Biochemist: The target is acyl-CoA-binding domain-containing protein 6, possibly only one domain of it.

Target: MGLKEEFEEHAEKVNTLTELPSNEDLLILYGLYKQAKFGPVDTSRPGMFSMKERAKWDAWKAVEGKSSEEAMNDYITKVKQLLEVAASKAST

Starting binder: QPESEKERLERNIRELLIKIREAEKNGDDSEAVAAAEFLADLFLDLLERKYGEEAAEEVLAEF

The two are predicted to dock like this:
């Protein structure tokens, strides 16, 4: 299975979780997702009146130095960690 | 009857869209809303890819 295919399948895997990822983890995933698909953020930081848009921008900005391939790998790794934690809870 | 993969996906999308709509109504502009918007977009894209554009349109039409 190729890297891009594995990256694309992660929505299916997240959908299987009984409890969705935390807001913090979702924003980390968001930044990696945007970097992987679109490259570095190319807009100015949103104004203070839009805190949700600032949060999204900050998450994307934080990973701007990563290549597309690196961002895909980090995204996949993060999702696998979330799935592993969920599986560990089910087994206890 | 166990919930199908499609039904689970649709349920997750509806819950996220309800959360987003209520946040908009209440002026909630937090990181939690940003996270919900990302996940809703991700799941809507998945629904469209696996079950067709009509499936995604039907869920969105409820809102």
């Amino acid at each position: 299975m190729g890297l891009k295919e594995e990256f694309e399948e992660h929505a299916e895997k997240v959908n299987t979780l009984t409890e969705l990822p935390s807001n913090e983890d979702l924003l980390i995933l968001y930044g990696l997702y945007k970097q992987a698909k679109f490259g570095p953020v190319d807009t100015s930081r949103p104004g203070m009146f839009s805190m949700k848009e600032r949060a999204k921008w900050d998450a994307w900005k934080a990973v701007e130095g990563k290549s597309s391939e690196e961002a895909m790998n980090d995204y996949i790794t993060k999702v696998k960690q979330l799935l592993e934690v969920a599986a560990s809870k089910a087994s206890t | 009857q166990p919930e199908s993969e499609k039904e689970r996906l649709e349920r997750n999308i509806r819950e996220l869209l309800i959360k987003i709509r209520e946040a908009e109504k209440n002026g909630d502009d937090s990181e939690a809303v940003a996270a919900a918007e990302f996940l809703a977009d991700l799941f809507l894209d998945l629904l469209e890819r696996k079950y067709g554009e009509e499936a995604a349109e039907e869920v969105l039409a409820e809102f």

Structural biologist: Every structure and every effect discussed here is computed; none comes from a binding experiment.

Biochemist: Take phenylalanine in place of Glu5, in the binder's first helix, with glutamine in place of Asp29, in the loop between its helices. What happens?

Structural biologist: The pair outperforms the start in silico and becomes the incumbent. Glu5 sits near the target's Glu12, two like charges. Phe5 instead rests against the target's Glu12 and Asn15, and its backbone hydrogen-bonds to Asn15. Gln29 gives up the side-chain hydrogen bonds that Asp29 makes to the backbone of the target's Met51 and Lys52, but keeps a backbone-to-backbone bond with Lys52. Removing the like charge probably helps, though the pair doesn't separate the two effects.

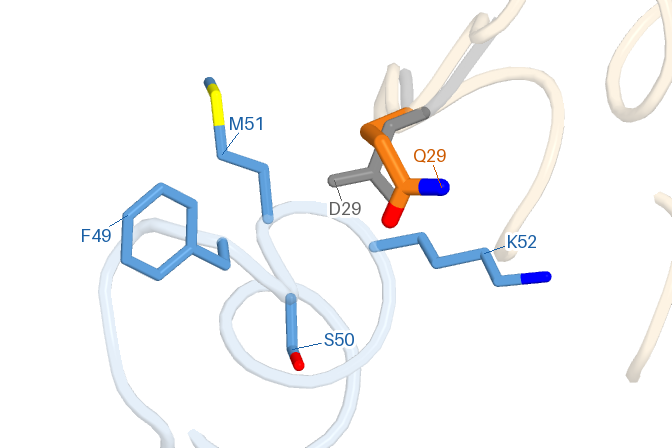
Close-up of glutamine in place of Asp29 near the target's Phe49, Ser50, Met51 and Lys52, with the old side chain gray, the new one orange and the target blue. Here and below, any dashes link polar atoms that lie close in one sampled model; the text follows the consensus of the predictions, so the two can differ.

Biochemist: Next, three substitutions together: isoleucine in place of Leu9 in helix 1, histidine in place of Gln29, and glutamate in place of Leu39 in helix 2.

Structural biologist: Binding is predicted to weaken greatly, so the incumbent stays. The binder also adopts a different pose. Leu39 touches the target's Leu20 and Leu26; Glu39 meets only Asn23. Ile9 loses Asn15 and just grazes Leu20, while His29 has no lasting contact. A charged side chain is likely a poor match for those two leucines, but the result belongs to all three changes.

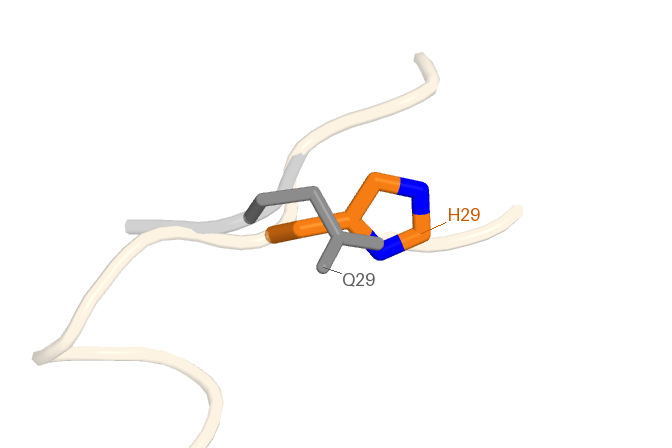
Close-up of histidine in place of Gln29, the old binder laid onto the new pose, with no target residue close enough to be drawn.

Biochemist: What about proline in place of Gln29, plus lysine in place of Leu46, late in helix 2?

Structural biologist: The modelled interaction gets much weaker, and the incumbent holds. Lys46 does form a salt bridge with the target's Glu12. Pro29, however, loses both Met51 and the backbone bond to Lys52, and Phe5 loses its contacts with Glu12 and Asn15. New contacts from the binder's Asn12, Glu24 and Ser30 don't compensate. One added charge pair seems to be worth less than what disappears.

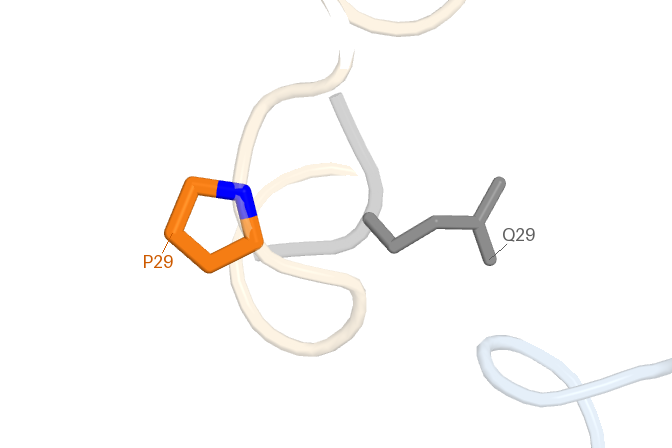
Close-up of proline in place of Gln29, the old binder laid onto the new pose, with no target residue close enough to be drawn.

Biochemist: Now helix 1 alone: valine in place of Phe5 and glycine in place of Leu9.

Structural biologist: This design underperforms the incumbent by a wide margin in silico. Val5 has no steady contact, and Gly9 hardly meets the target's Asn15, which Leu9 covers. The binder's Arg8 also leaves Asn15, and its Asn12 and Phe43 leave Leu20. The smaller side chains probably leave this surface uncovered; which one matters more is unresolved.

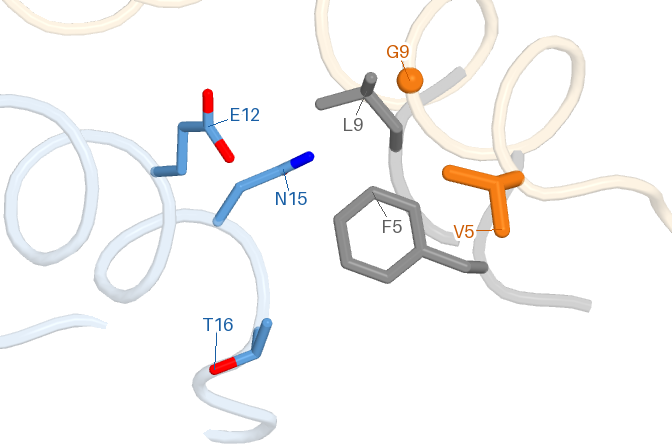
Close-up of valine in place of Phe5 and glycine in place of Leu9, near the target's Glu12, Asn15 and Thr16.

Biochemist: Still against that incumbent, consider three substitutions in helix 2: glutamine in place of Glu37, tyrosine in place of Leu39 and methionine in place of Phe43.

Structural biologist: A large predicted loss. Tyr39 actually gains contacts, touching the target's Val14, Leu20, Pro21 and Leu26 and hydrogen-bonding to the backbone of Val14. But Met43 keeps only Asn15, where Phe43 also reaches Ala11, Val14 and Leu20. Gln37 has a hydrogen bond to Lys56 in place of Glu37's salt bridges with Lys52 and Lys56, and Phe5 loses its contacts too. Neutral glutamine can't replace those charge pairs, a likely part of the cost.

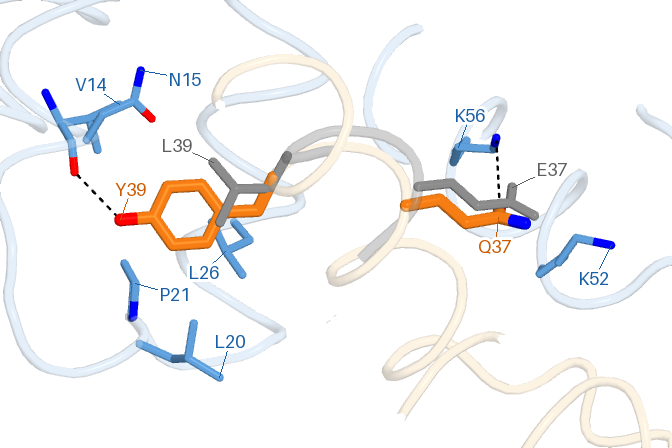
Close-up of tyrosine in place of Leu39 and glutamine in place of Glu37, near the target's Val14, Asn15, Leu20, Pro21, Leu26, Lys52 and Lys56.

Biochemist: Does the incumbent tolerate asparagine in place of Arg8, in helix 1, with valine in place of Phe38, in the middle of helix 2?

Structural biologist: No, binding is predicted to weaken severely, and the model no longer settles on a placement for the binder. That leaves no new contacts to read. In the incumbent, Arg8 lies against the target's Asn15, and Phe38 against Leu29, Tyr30 and Tyr33. Valine is smaller and not aromatic, so it may fill that site poorly, but the two changes aren't separated.

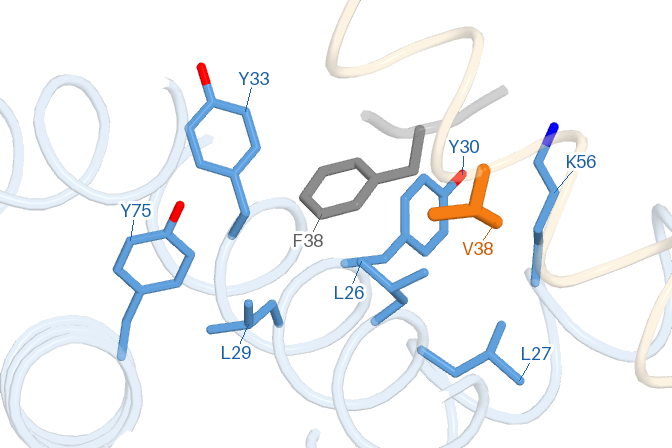
Close-up of valine in place of Phe38 near the target's Leu26, Leu27, Leu29, Tyr30, Tyr33, Lys56 and Tyr75.

Biochemist: Then aspartate in place of Gln29, which restores the starting residue, with phenylalanine in place of both Glu31 and Ala34 at the start of helix 2.

Structural biologist: The trio falls far short of the incumbent in silico. Phe31 keeps the target's Ala55 but loses Leu27; Phe34 keeps Lys52 but loses Lys56. Asp29 has no steady contact here. Nearby, the binder's Val33 leaves Lys52 and Glu37 loses its salt bridge with Lys56. Two bulky rings may crowd this edge, though no single change can be blamed.

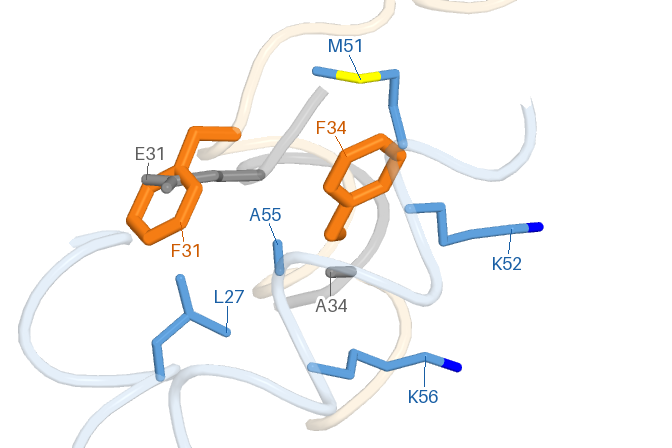
Close-up of phenylalanine in place of Ala34 and of Glu31, near the target's Leu27, Met51, Lys52, Ala55 and Lys56.

Biochemist: How do tyrosine in place of Arg8, glutamine in place of Leu42 and phenylalanine in place of Lys50 fare? The last two lie in the second half of helix 2.

Structural biologist: Much worse in prediction, again without a dependable placement. The incumbent's Leu42 touches the target's His10 and Tyr33, and its Lys50 forms a salt bridge with Glu12. Phenylalanine can't make that charge pair, which may contribute, but all three changes share the result.

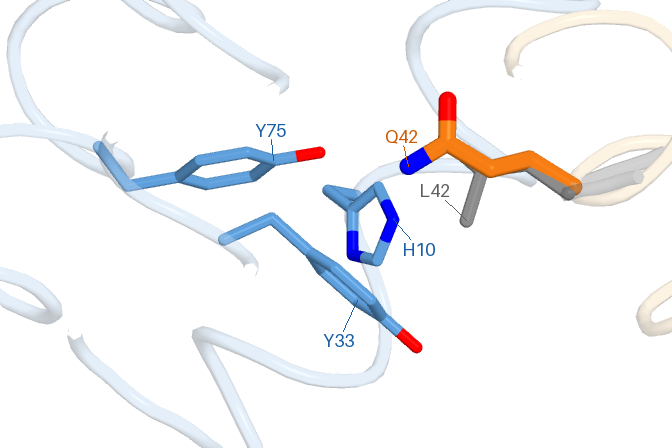
Close-up of glutamine in place of Leu42, the variant laid onto the earlier design's pose, near the target's His10, Tyr33 and Tyr75.

Biochemist: And proline in place of Ala35, asparagine in place of Phe43 and glutamate in place of Lys50, all in helix 2?

Structural biologist: The modelled interaction weakens drastically, and the binder's position is lost. Ala35 normally fits against the target's Asn23 and Leu26, and Phe43 against Ala11, Val14, Asn15 and Leu20. Proline tends to disrupt a helix, a plausible reason for the collapse, yet the other two changes could also be responsible.

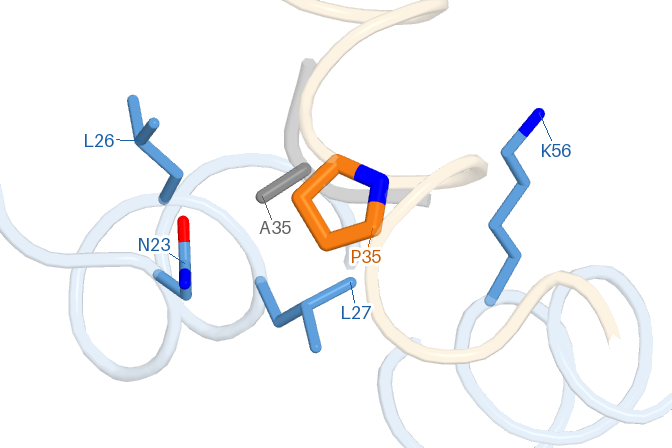
Close-up of proline in place of Ala35, the variant laid onto the earlier design's pose, near the target's Asn23, Leu26, Leu27 and Lys56.

Biochemist: Try milder changes to the incumbent: alanine in place of Leu9, lysine in place of Gln29 and aspartate in place of Glu31.

Structural biologist: Even so, the predicted loss is large. Ala9 makes a backbone hydrogen bond to the target's Asn15 but loses the leucine's side-chain contact. Lys29 keeps the backbone bond with Lys52 and loses Met51. Asp31 keeps Leu27 and loses Ala55. A new salt bridge from the binder's Glu24 to Lys52 doesn't rescue the design. Shorter side chains at 9 and 31 probably reach less of the target, but the shares are unknown.

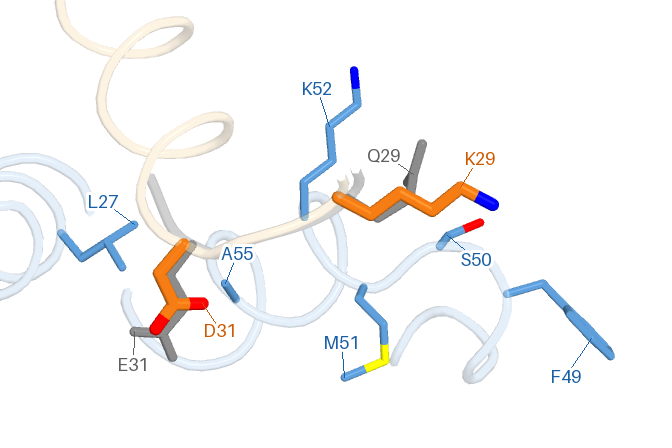
Close-up of lysine in place of Gln29 and aspartate in place of Glu31, near the target's Leu27, Phe49, Ser50, Met51, Lys52 and Ala55.

Biochemist: A single substitution now: lysine in place of Glu37.

Structural biologist: It is predicted to weaken binding greatly, and this time the effect belongs to one residue. Glu37 forms salt bridges with the target's Lys52 and Lys56. With Lys37, no reliable placement remains. The likely reason is repulsion, since a positive charge would face two others.

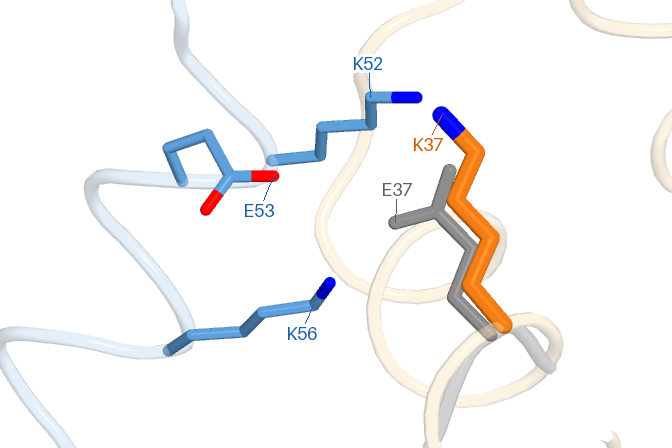
Close-up of lysine in place of Glu37, the variant laid onto the earlier design's pose, near the target's Lys52, Glu53 and Lys56.

Biochemist: Another single one: glutamine in place of Val33, near the start of helix 2.

Structural biologist: It underperforms the incumbent in silico, clearly but not drastically. Gln33 still touches the target's Lys52, just as Val33 does, so the local contact doesn't explain the drop. Elsewhere, Arg8 gains a side-chain hydrogen bond to the backbone of the target's Thr16, while Phe5 leaves Glu12, and Asn12 and Phe43 leave Leu20. Those losses may account for it.

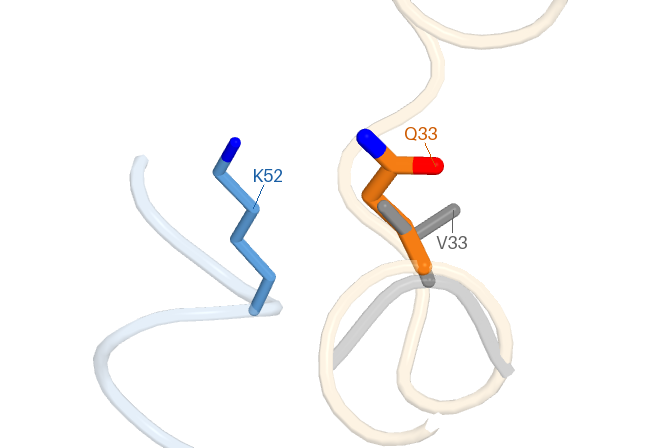
Close-up of glutamine in place of Val33 near the target's Lys52.

Biochemist: What if threonine replaces Asn12, in helix 1, and isoleucine replaces Phe38?

Structural biologist: A steep predicted loss, with no trustworthy pose. Asn12 hydrogen-bonds to the target's Asn15 and touches Leu20; Phe38 covers Leu29, Tyr30 and Tyr33. Isoleucine is greasy but lacks an aromatic ring, which may matter beside two tyrosines. The threonine could be at fault as well.

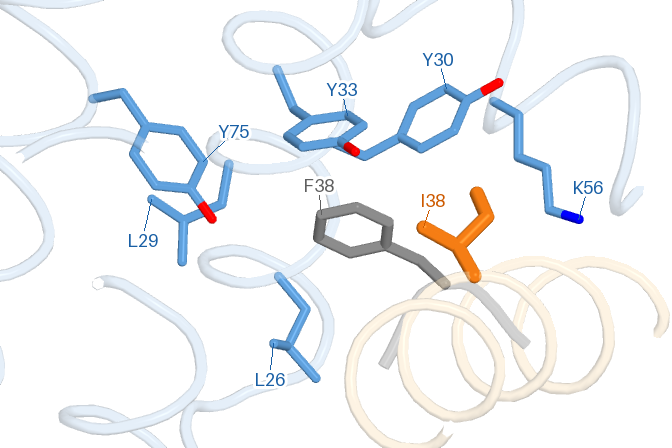
Close-up of isoleucine in place of Phe38, the variant laid onto the earlier design's pose, near the target's Leu26, Leu29, Tyr30, Tyr33, Lys56 and Tyr75.

Biochemist: Valine in place of Arg8, with nothing else changed?

Structural biologist: The modelled interaction gets far weaker, and the binder has no settled position. This isolates Arg8, whose only listed contact in the incumbent is with the target's Asn15. That one contact hardly explains so large an effect. Losing the positive charge is a possible cause, no more.

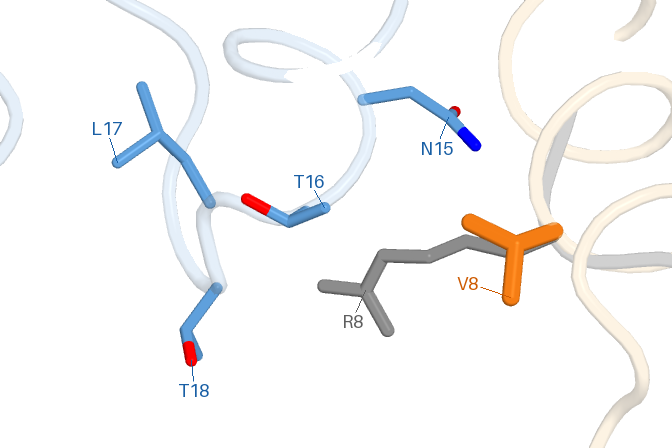
Close-up of valine in place of Arg8, the variant laid onto the earlier design's pose, near the target's Asn15, Thr16, Leu17 and Thr18.

Biochemist: Next, methionine in place of both Arg8 and Phe38, with glycine in place of Ala35.

Structural biologist: Far below the incumbent in prediction, with the placement lost once more. The contacts at stake are Arg8 with the target's Asn15, Ala35 with Asn23 and Leu26, and Phe38 with Leu29, Tyr30 and Tyr33. Methionine is long but uncharged, so length alone may not replace Arg8. Three simultaneous changes leave that open.

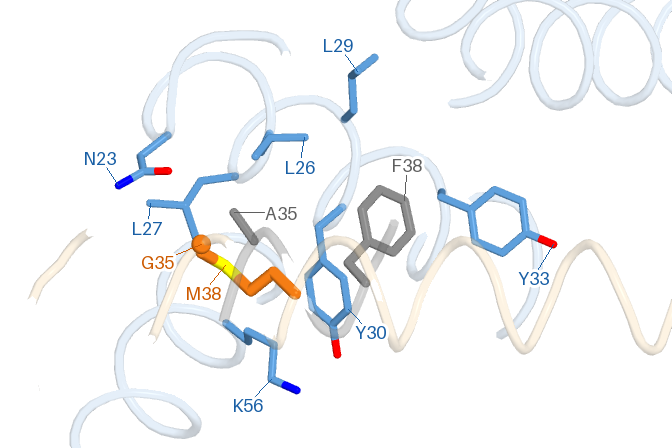
Close-up of methionine in place of Phe38 and glycine in place of Ala35, near the target's Asn23, Leu26, Leu27, Leu29, Tyr30, Tyr33 and Lys56.

Biochemist: Now glycine in place of Gln1 at the N-terminus, asparagine in place of Glu15 in helix 1 and glutamate in place of Asp45 in helix 2.

Structural biologist: This trio is predicted to strengthen binding and becomes the new incumbent. None of the three original residues has a steady target contact. Afterward, only Glu45 comes near, just grazing the target's Tyr33, perhaps because glutamate is longer than aspartate. Such a faint contact explains little of the gain.

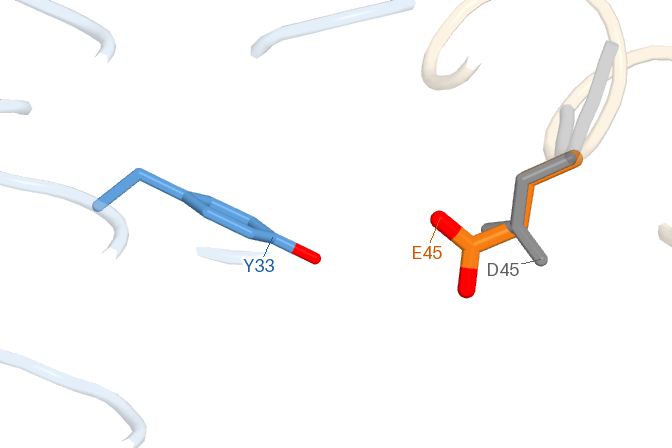
Close-up of glutamate in place of Asp45 near the target's Tyr33.

Biochemist: On that new incumbent, isoleucine in place of Leu46?

Structural biologist: It outperforms the incumbent in silico and replaces it. Leu46 and Ile46 both rest against the target's Glu12, so the contacts don't reveal why. The gain does belong to this one substitution.

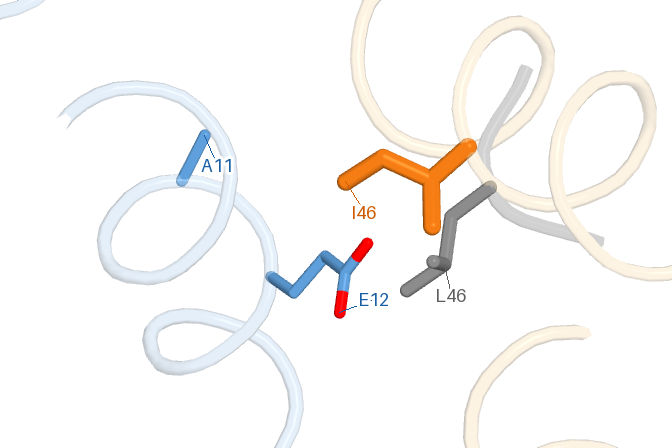
Close-up of isoleucine in place of Leu46 near the target's Ala11 and Glu12.

Biochemist: And tryptophan in place of Phe38, alone?

Structural biologist: Binding is predicted to weaken greatly, and the incumbent is kept. The pose shifts. Trp38 leaves the target's Leu29, Tyr30 and Tyr33 for Asn23, Leu26, Leu27, Lys52, Ala55 and Lys56. Arg8 gains a salt bridge with Glu12, but Phe5 loses Asn15 and Thr16. Tryptophan is probably too large for the phenylalanine's place.

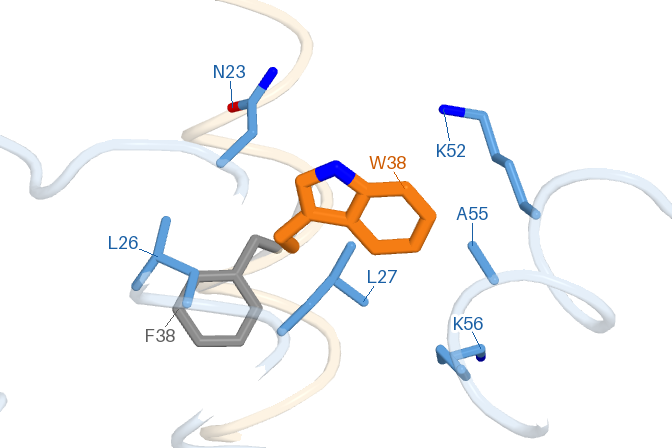
Close-up of tryptophan in place of Phe38, the old binder laid onto the new pose, near the target's Asn23, Leu26, Leu27, Lys52, Ala55 and Lys56.

Biochemist: Which design ends up best?

Structural biologist: The one with isoleucine at 46, which also carries Gly1, Phe5, Asn15, Gln29 and Glu45. Its modelled interaction is far stronger than the start's.

Best design: GPESFKERLERNIRNLLIKIREAEKNGDQSEAVAAAEFLADLFLEILERKYGEEAAEEVLAEF

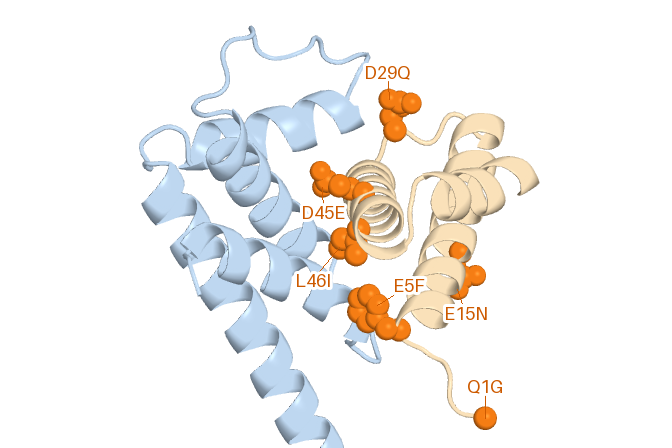
The whole final complex, with the target pale blue, the binder pale orange and the side chains that differ from the start shown as orange spheres.

Biochemist: So what does this target want from a binder?

Structural biologist: The predictions favor a helix 2 that carries most of the interface. At 38 they favor phenylalanine, against the target's Leu29, Tyr30 and Tyr33. Tryptophan alone is costly there, and valine, isoleucine and methionine fail only in combinations. Leu39 and Phe43 supply greasy contacts around Leu20, and small Ala35 fits by Asn23 and Leu26; replacements at these three were tried only in groups, so their individual weight is uncertain.

Charge should complement the target. Position 37 needs a negative side chain facing Lys52 and Lys56, and lysine there is the clearest thing to avoid. Near Glu12, Lys50 and Arg49 form salt bridges in the final model, while Glu45 pairs with Lys37 and hydrogen-bonds to Tyr33.

In helix 1, keep Arg8, even though its contacts don't fully show why. Phe5 and Leu9 cover the area around Asn15, and smaller residues there appear only in losing groups. Val33 is preferred to glutamine, and isoleucine to leucine at 46. In the loop, Gln29 keeps its backbone bond to Lys52; histidine, proline, aspartate and lysine all appear in weaker designs, but never alone.